The target is a DUF2384 domain-containing protein from Colwellia.

Target sequence: MEKKDISSNYHKLEKCCGEFFDEKEKIYFFPLIASWAGSDRQAVSWFQNEKIPALGGKTGLEICRNNQMNDFLHYIRQIEYGGFS

Starting nanobody, numbered sequentially along the chain: DVQLVESGGGLVQPGGSLRLSCAASGRTYLVKTMGWFRQAPGKAREFVVAINELGMTSDAVSLEGRFTISRDNAKNTVYLQINSLRPEDTAVYYCASTSSNTVTILPSPSGADYWGQGTLVTVSS

Co-folded model of the target and the binder:
């Protein structure tokens, strides 16, 4: 797995929200969200703008600014595993 | 398996609006990205818009933002709002789904795992 220079490989995500994640979390989160959204840029747009009903109608950015990072990543992991499987 | 059932099609006048629905049932844990295609008479089926479980979207540039997708995960349902309808929007609209949250997979018809039966939209004065 490529894990070196995660910040430079996902520059827009790093600039947008890198302060909220440690290196292990970035290695998991950045590639996953960029892949699902289609690009680093589209992942940033989603993180900043898309309200998440399951998380109280807040965006990923709002959740992280409220220090609720672990709840946010837990939600992402639930989506990755396919819910009730 | 997965069943996709479209509804909301009908006859509308140019300039009007219409809202299509697609409800998924069955093994819905396989339904990650959902989207819409359309097929006009004598033409190839073309991609309209897709949305994944996180609300990330991909849309066809040629539709100029007149088509808006939304999703209710609790109901396993997506909606297609079609505004400023034109006669060239006349087509059978198909719902499709795939087991990947990668929203750019669905724009290819071969990327779809399941298809609905389609709902007819007719735009005429």
């Amino acid at each position: 797995m490529e894990k070196k220079d995660i910040s430079s490989n996902y520059h827009k995500l790093e600039k947008c929200c890198g302060e909220f994640f440690d290196e292990k979390e970035k290695i998991y989160f950045f590639p996953l969200i960029a892949s699902w959204a289609g690009s680093d840029r589209q992942a940033v747009s989603w993180f900043q703008n898309e309200k998440i009903p399951a998380l109280g109608g807040k965006t990923g950015l709002e959740i992280c600014r409220n220090n609720q990072m672990n709840d946010f990543l837990h939600y992402i992991r639930q989506i990755e595993y396919g819910g009730f499987s | 398996d997965v069943q996709l059932v479209e509804s909301g099609g009908g006859l509308v006048q140019p300039g009007g609006s219409l809202r299509l629905s697609c409800a998924a049932s069955g093994r819905t844990y396989l339904v990650k990205t959902m989207g819409w295609f359309r097929q006009a008479p004598g033409k190839a089926r073309e991609f309209v818009v897709a949305i994944n479980e996180l609300g990330m979207t991909s849309d066809a540039v040629s539709l100029e933002g007149r088509f808006t997708i939304s999703r209710d995960n609790a109901k396993n349902t997506v909606y297609l709002q079609i505004n400023s309808l034109r006669p060239e929007d006349t087509a059978v609209y198909y719902c499709a789904s795939t087991s990947s949250n990668t929203v750019t997979i669905l724009p290819s018809p071969s990327g779809a795992d399941y298809w609905g039966q389609g709902t007819l939209v007719t735009v005429s004065s």

All structures and binding outcomes here are computed, not measured.

## Step 1: N52→Y + M56→I

In the binder's CDR2, N52 grazes target W36, while M56 packs against target I33, W36, A37 and W46. N52→Y + M56→I: a much worse binder, by prediction. The variant has no reliable pose. A bulky ring at 52 or a branched side chain at 56 could disturb the fit around W36, but the pair cannot separate these causes. The starting design remains the current lead.

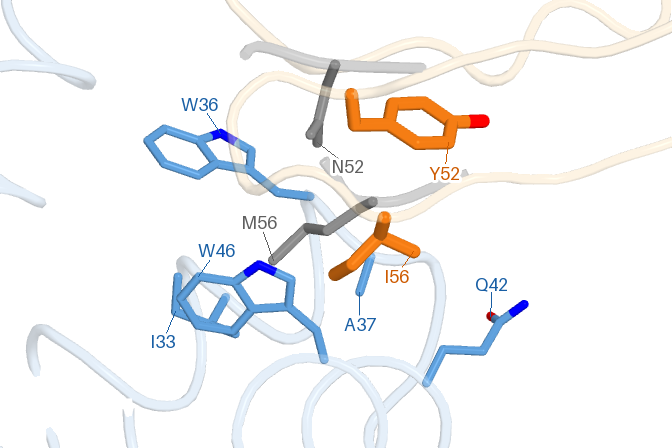
N52→Y + M56→I overlaid on the lead's pose near target I33, W36, A37 and W46, with old side chains gray, new ones orange and target residues blue. Throughout, dashed lines are the polar contacts of just the one model drawn; the discussion ignores those that don't recur across predictions.

## Step 2: K32→S

Binder K32, in CDR1, lightly touches target I79 and G82. Mutation: K32→S | predicted binding call: greatly weakened relative to the current lead. No dependable pose emerges. Lysine's reach or positive charge may matter more than its sparse contacts suggest, and it stays.

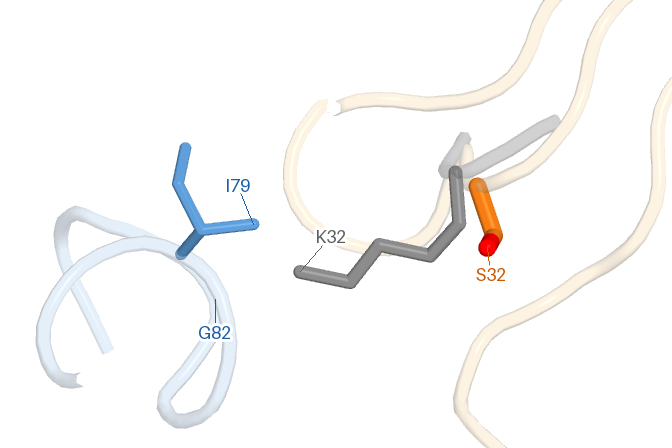
K32→S overlaid on the lead's pose, beside target I79 and G82.

## Step 3: T102→L

Binder T102, in CDR3, brushes target S35 and W36. According to the prediction, T102→L makes the binder worse at holding the target. Leucine does pack against S35, but it offers that small polar residue no side-chain hydrogen bond, which may make it a poor partner. The mutation is dropped.

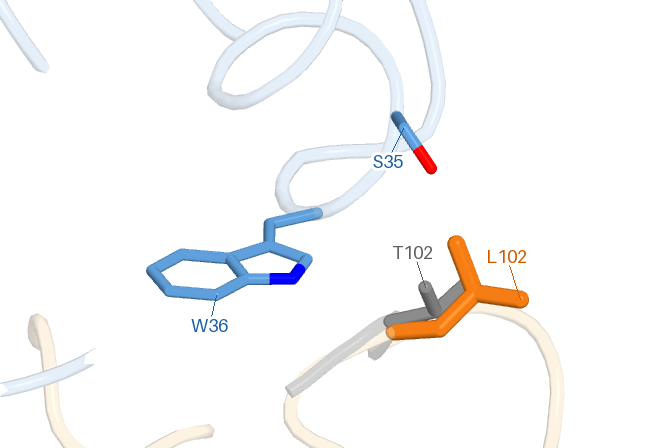
T102→L with target S35 and W36.

## Step 4: Y29→W + M56→I

Binder Y29, in CDR1, has no consistent target contact, whereas M56 lies against target I33, W36, A37 and W46. Y29→W + M56→I: a far poorer predicted binder. The pose is uncertain, and neither mutation is kept. Isoleucine at 56 is shared with step 1, making it the likelier cause, though it has not been isolated.

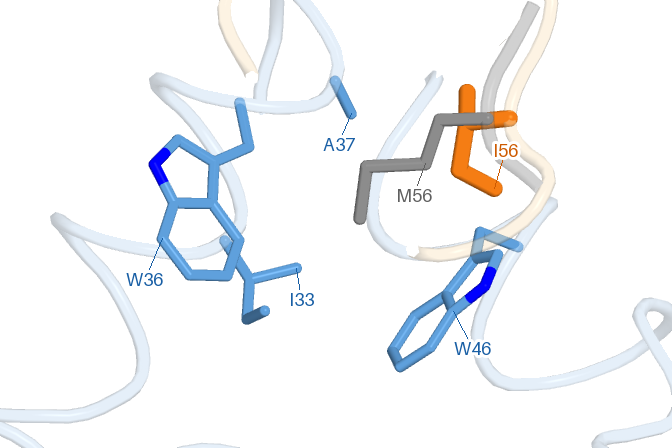
M56→I overlaid on the lead's pose, among target I33, W36, A37 and W46.

## Step 5: L54→F + G55→E

In CDR2, binder L54 packs against target W36, W46 and I79 and makes a backbone hydrogen bond to W46. Its neighbour G55 skims target W46 and E50. The predicted binding call for L54→F + G55→E is greatly weakened relative to the current lead. The variant cannot be placed with confidence and is discarded. Phenylalanine may crowd the leucine site, or the new glutamate may repel target E50.

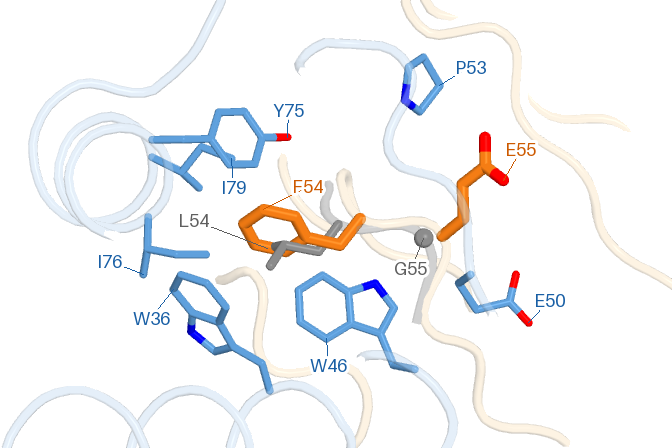
L54→F + G55→E with target W36, W46, E50 and I79.

## Step 6: M56→F

Binder M56 sits against the nonpolar patch formed by target I33, W36, A37 and W46. According to the prediction, M56→F makes the binder much worse at holding the target. No reliable pose remains. Hydrophobicity alone is apparently not enough here: methionine's slim, flexible chain probably adapts to the patch better than a rigid ring does. M56 stays.

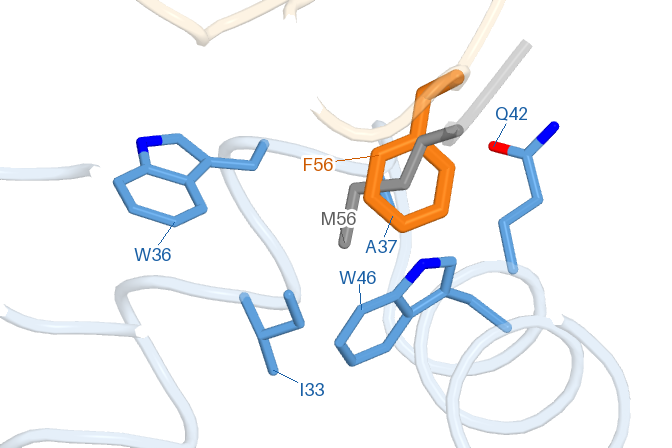
M56→F with target I33, W36, A37 and W46.

## Step 7: N101→F

Binder N101, in CDR3, rests against target W36. N101→F: a worse binder in the prediction. Phenylalanine keeps the W36 contact and reaches target I79, while binder L54 picks up target Y75. These added contacts do not explain the loss, though the stiff ring may fit awkwardly. The lead is unchanged.

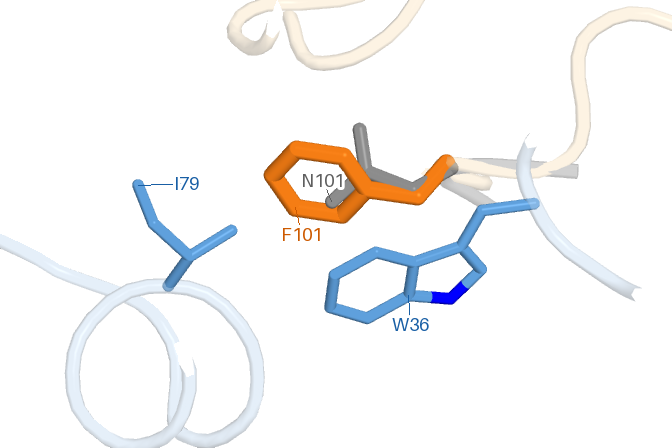
N101→F with target W36 and I79.

## Step 8: N52→Y + E53→W

Binder N52 has only a glancing contact with target W36, and E53, next along CDR2, packs against target I79. Mutation: N52→Y + E53→W | predicted binding call: greatly weakened relative to the current lead. The binder's placement becomes uncertain. Two adjacent aromatics may be too bulky for this part of the loop, and neither is carried forward.

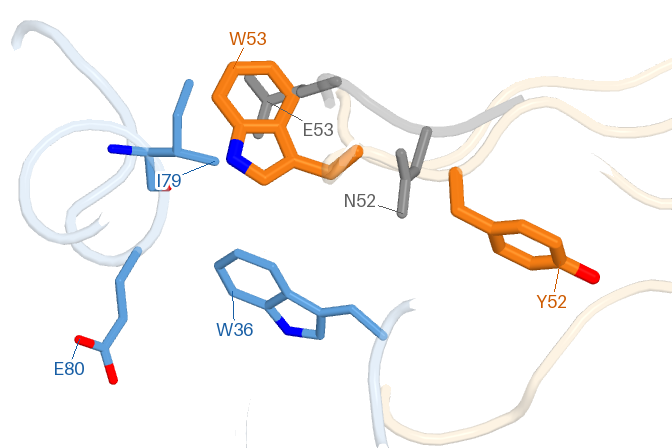
N52→Y + E53→W overlaid on the lead's pose, near target W36, I79 and E80.

## Step 9: N52→F + T102→V

Binder N52 and T102 both graze target W36, and T102 also brushes target S35. According to the prediction, N52→F + T102→V leaves the binder far less able to hold the target. It has no trustworthy pose and is set aside. An aromatic at 52 again accompanies a large loss, suggesting limited room, but valine also removes the hydroxyl at 102.

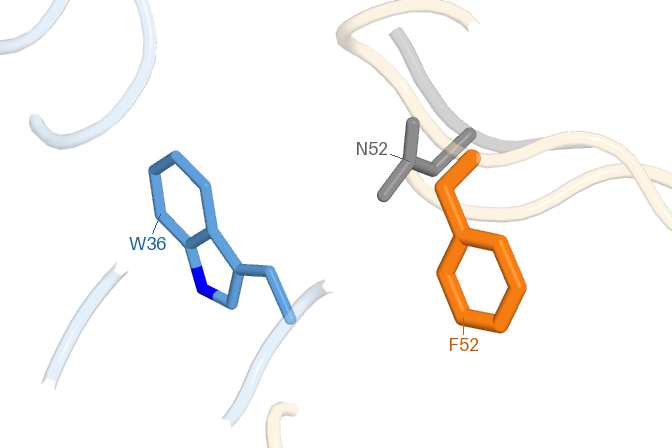
N52→F overlaid on the lead's pose, beside target W36.

## Step 10: G55→K + N101→W

Binder G55 lies at the edge of target W46 and E50, and N101 packs against target W36. G55→K + N101→W: a weaker predicted binder. The pose is unreliable, and both mutations are dropped. Lysine could in principle pair with E50, while tryptophan recalls the ring that cost predicted binding in step 7. The ring is therefore a plausible, unproven cause.

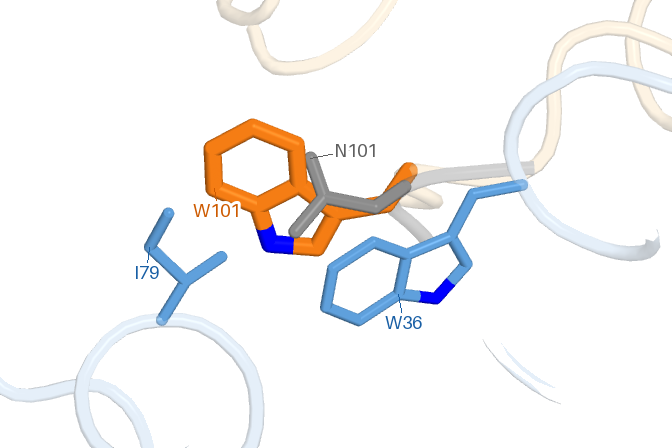
N101→W with target W36 and I79.

## Step 11: Y29→K + N101→S

Binder Y29 makes no lasting contact with the target, while N101 leans on target W36. The computed binding call for Y29→K + N101→S is weakened relative to the current lead. With no dependable pose, the cause is unclear. Serine may cover too little of W36, or losing the ring at 29 may unsettle CDR1. Neither mutation is kept.

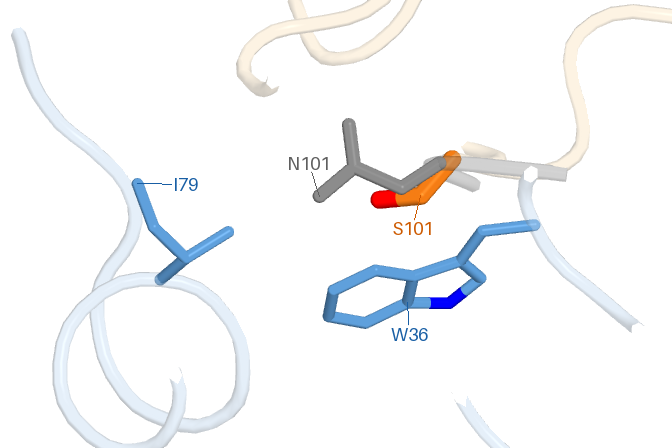
N101→S with target W36 and I79.

## Step 12: M56→V

Binder M56 spans target I33, W36, A37 and W46. According to the prediction, M56→V makes the binder much worse at holding the target. No convincing pose is found. Valine is short and branches next to the backbone, so it probably cannot reach across the patch. Together with step 6, this suggests that the site selects for shape. M56 is retained.

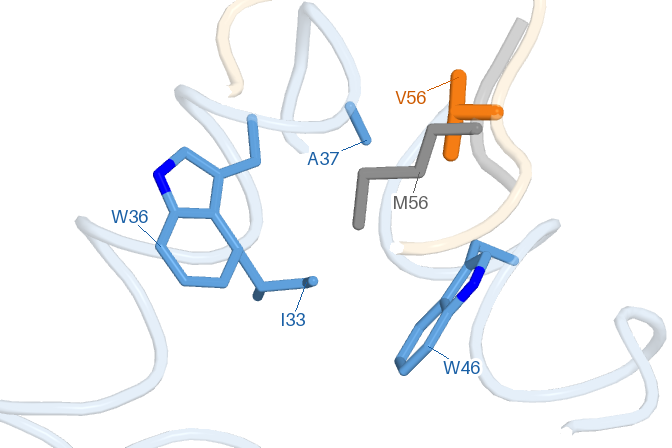
M56→V with target I33, W36, A37 and W46.

## Step 13: Y29→F + G55→R

Binder Y29 has no regular target partner, and G55 only skims target W46 and E50. Y29→F + G55→R: a better binder, by prediction. R55 packs against E50 and forms a salt bridge with it, and binder T102 gains a hydrogen bond to target S35. F29 still makes no consistent contact. The charge pair is the likeliest reason, although neither mutation is tested alone. Both enter the current lead.

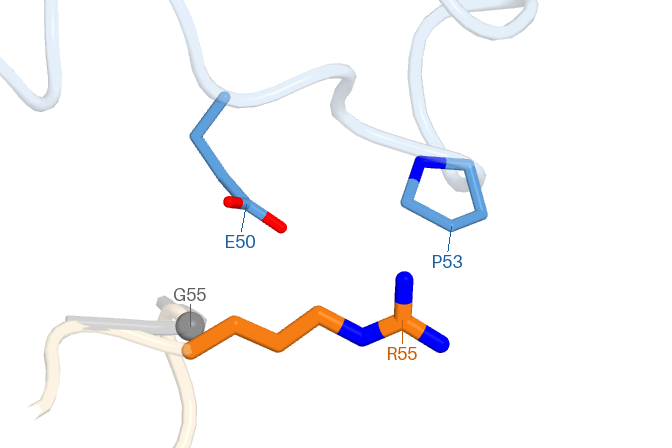
G55→R with target E50 and P53.

## Step 14: L54→I + V103→T

Binder L54 contacts target W36, W46 and I79. In CDR3, V103 packs against target A37 and shares a backbone-to-backbone hydrogen bond with W36. Mutation: L54→I + V103→T | predicted binding call: weakened relative to the current lead.

I54 preserves leucine's contacts and adds target Y75. T103 keeps the backbone bond and adds another hydrogen bond to the W36 backbone, but loses the packing on A37. That lost nonpolar contact, or the altered branching at 54, may outweigh the additions. The pair is dropped.

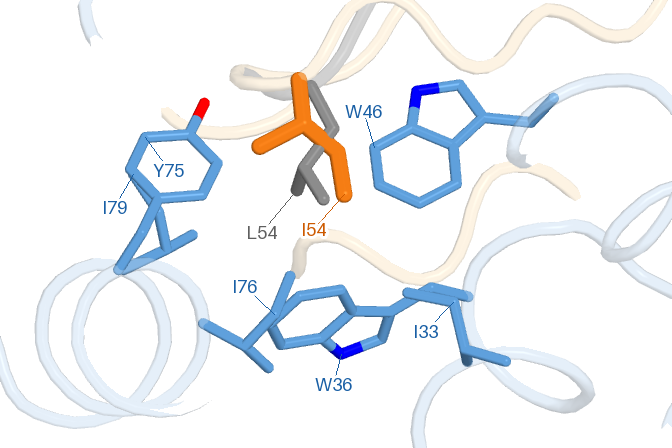
L54→I with target W36, W46, Y75 and I79.

## Step 15: N101→M + T102→R

Binder N101 packs against target W36, and T102 now both packs against and hydrogen-bonds to target S35. According to the prediction, N101→M + T102→R makes the binder much better at holding the target.

M101 contacts both W36 and target I79, R102 keeps a hydrogen bond to S35, and binder L54 gains target Y75. Phenylalanine at 101 produced the same nonpolar contacts in step 7, so those alone do not explain the gain. Methionine's flexibility may give a better fit, or arginine may contribute through its reach and charge. Both join the current lead, with the credit unresolved.

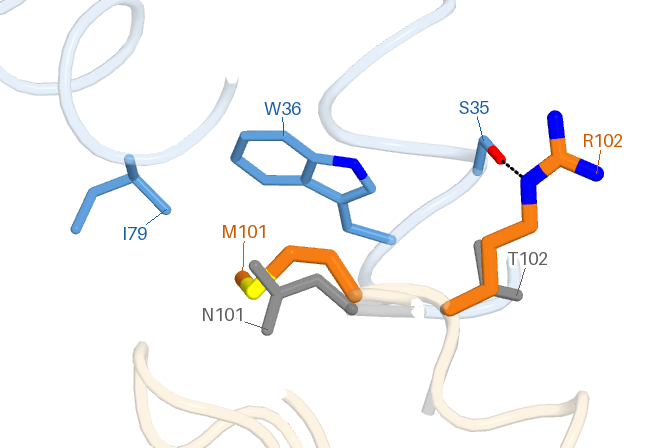
N101→M + T102→R with target S35, W36 and I79.

## Step 16: M56→F + R102→V

Binder M56 covers target I33, W36, A37 and W46, while R102 hydrogen-bonds to target S35. M56→F + R102→V: a far worse predicted binder.

F56 touches the same residues as methionine, and V102 packs against S35 without the hydrogen bond. Binder K32 and N52 gain hydrogen bonds to the backbones of target I79 and W36, respectively. However, binder L54 and V103 lose their backbone bonds to target W46 and W36, and binder R55 no longer packs against target E50. Given step 6, the ring may be pushing the loops out of position, though valine could share the blame. The lead stands.

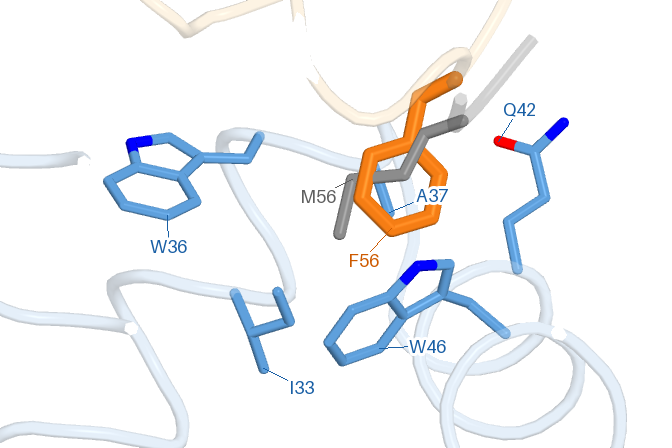
M56→F with target I33, W36, A37 and W46.

## Step 17: K32→E

Binder K32 makes light contact with target I79 and G82. The predicted binding call for K32→E is greatly weakened relative to the current lead. The variant has no reliable pose and is discarded. As serine also caused a large loss, lysine's long chain and positive tip probably matter, perhaps by reaching backbone carbonyls at the end of the target helix.

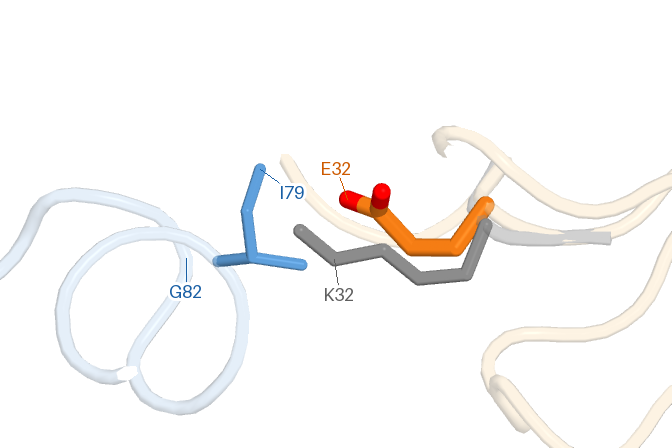
K32→E overlaid on the lead's pose, beside target I79 and G82.

## Step 18: P107→N

Binder P107, in CDR3, has no consistent target contact. According to the prediction, P107→N makes the binder better at holding the target. Asparagine has no such contact either, so the interface offers no direct explanation. Removing proline's backbone constraint might let CDR3 settle more comfortably. N107 joins the current lead.

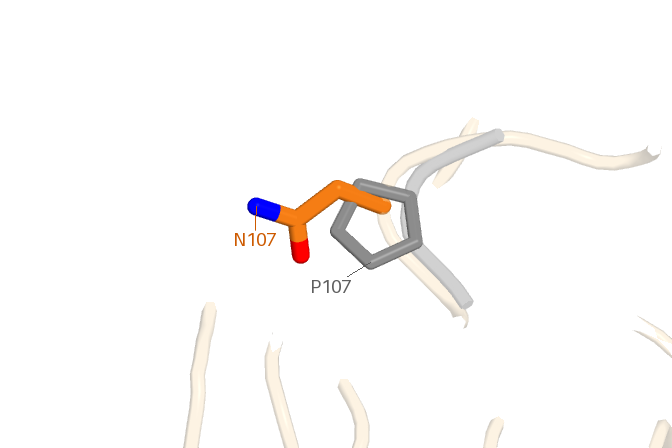
P107→N, with no target residue close enough to be drawn.

## Step 19: L54→R

Binder L54 packs against target W36, W46, Y75 and I79, with its backbone hydrogen-bonded to W46. L54→R: a much worse binder in the prediction. The pose becomes unreliable. Placing a charged group among these largely nonpolar side chains is probably costly, and leucine stays.

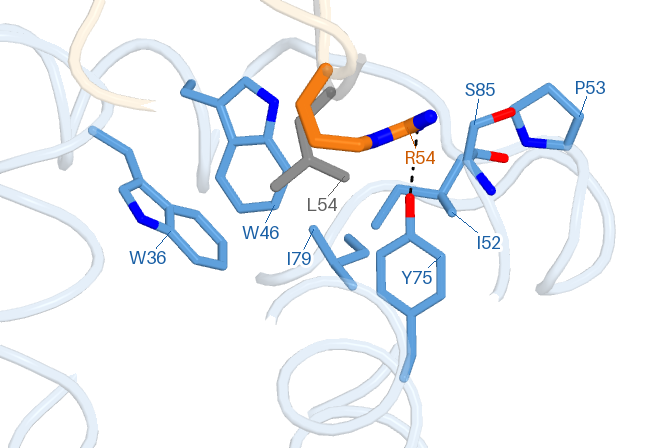
L54→R with target W36, W46, Y75 and I79.

## What this target wants

The best design is the lead from step 18, carrying Y29→F + G55→R + N101→M + T102→R + P107→N. It is predicted to bind far better than the start, with a confidently modelled interface.

Final sequence: DVQLVESGGGLVQPGGSLRLSCAASGRTFLVKTMGWFRQAPGKAREFVVAINELRMTSDAVSLEGRFTISRDNAKNTVYLQINSLRPEDTAVYYCASTSSMRVTILNSPSGADYWGQGTLVTVSS

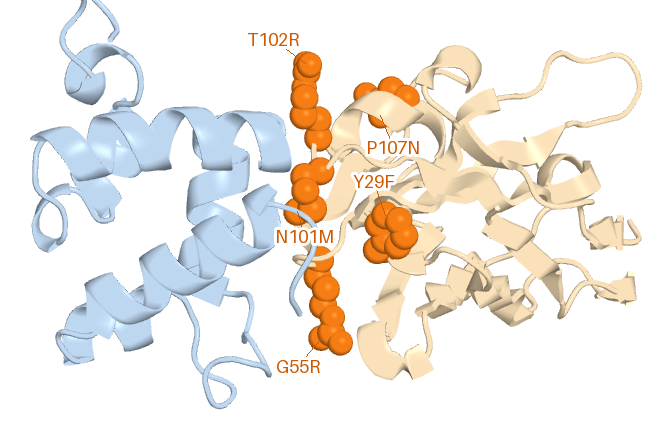
The whole final complex, with the target pale blue, the binder pale orange and side chains that differ from the start as orange spheres.

The predictions favor aliphatic side chains around target W36. Binder L54 packs against W36, W46, Y75 and I79, and binder M56 covers I33, W36, A37 and W46. Binder M101 bridges W36 and I79, while V103 rests on A37. Leucine suits 54, flexible methionine suits 56 and apparently 101, and a small nonpolar residue seems to suit 103. Backbone hydrogen bonds from L54 to target W46 and from V103 to target W36 appear worth preserving.

Around this core, the predictions favor long, positive side chains. Binder R55 forms a salt bridge with target E50, and binder K32 hydrogen-bonds to the backbone of target G82 in the final model. Arginine at 102 is part of the largest gain, although its bond to target S35 is not among the final model's main contacts. Away from the interface, asparagine is favored over proline at 107.

The clearest things to avoid, each predicted to weaken binding on its own, are serine or glutamate at binder position 32, arginine at 54, phenylalanine or valine at 56, phenylalanine at 101 and leucine at 102. Aromatics at 52 and isoleucine at 56 also look unfavorable, but appear only alongside other mutations. Across these predictions, side-chain shape is a better guide than added bulk or extra contacts.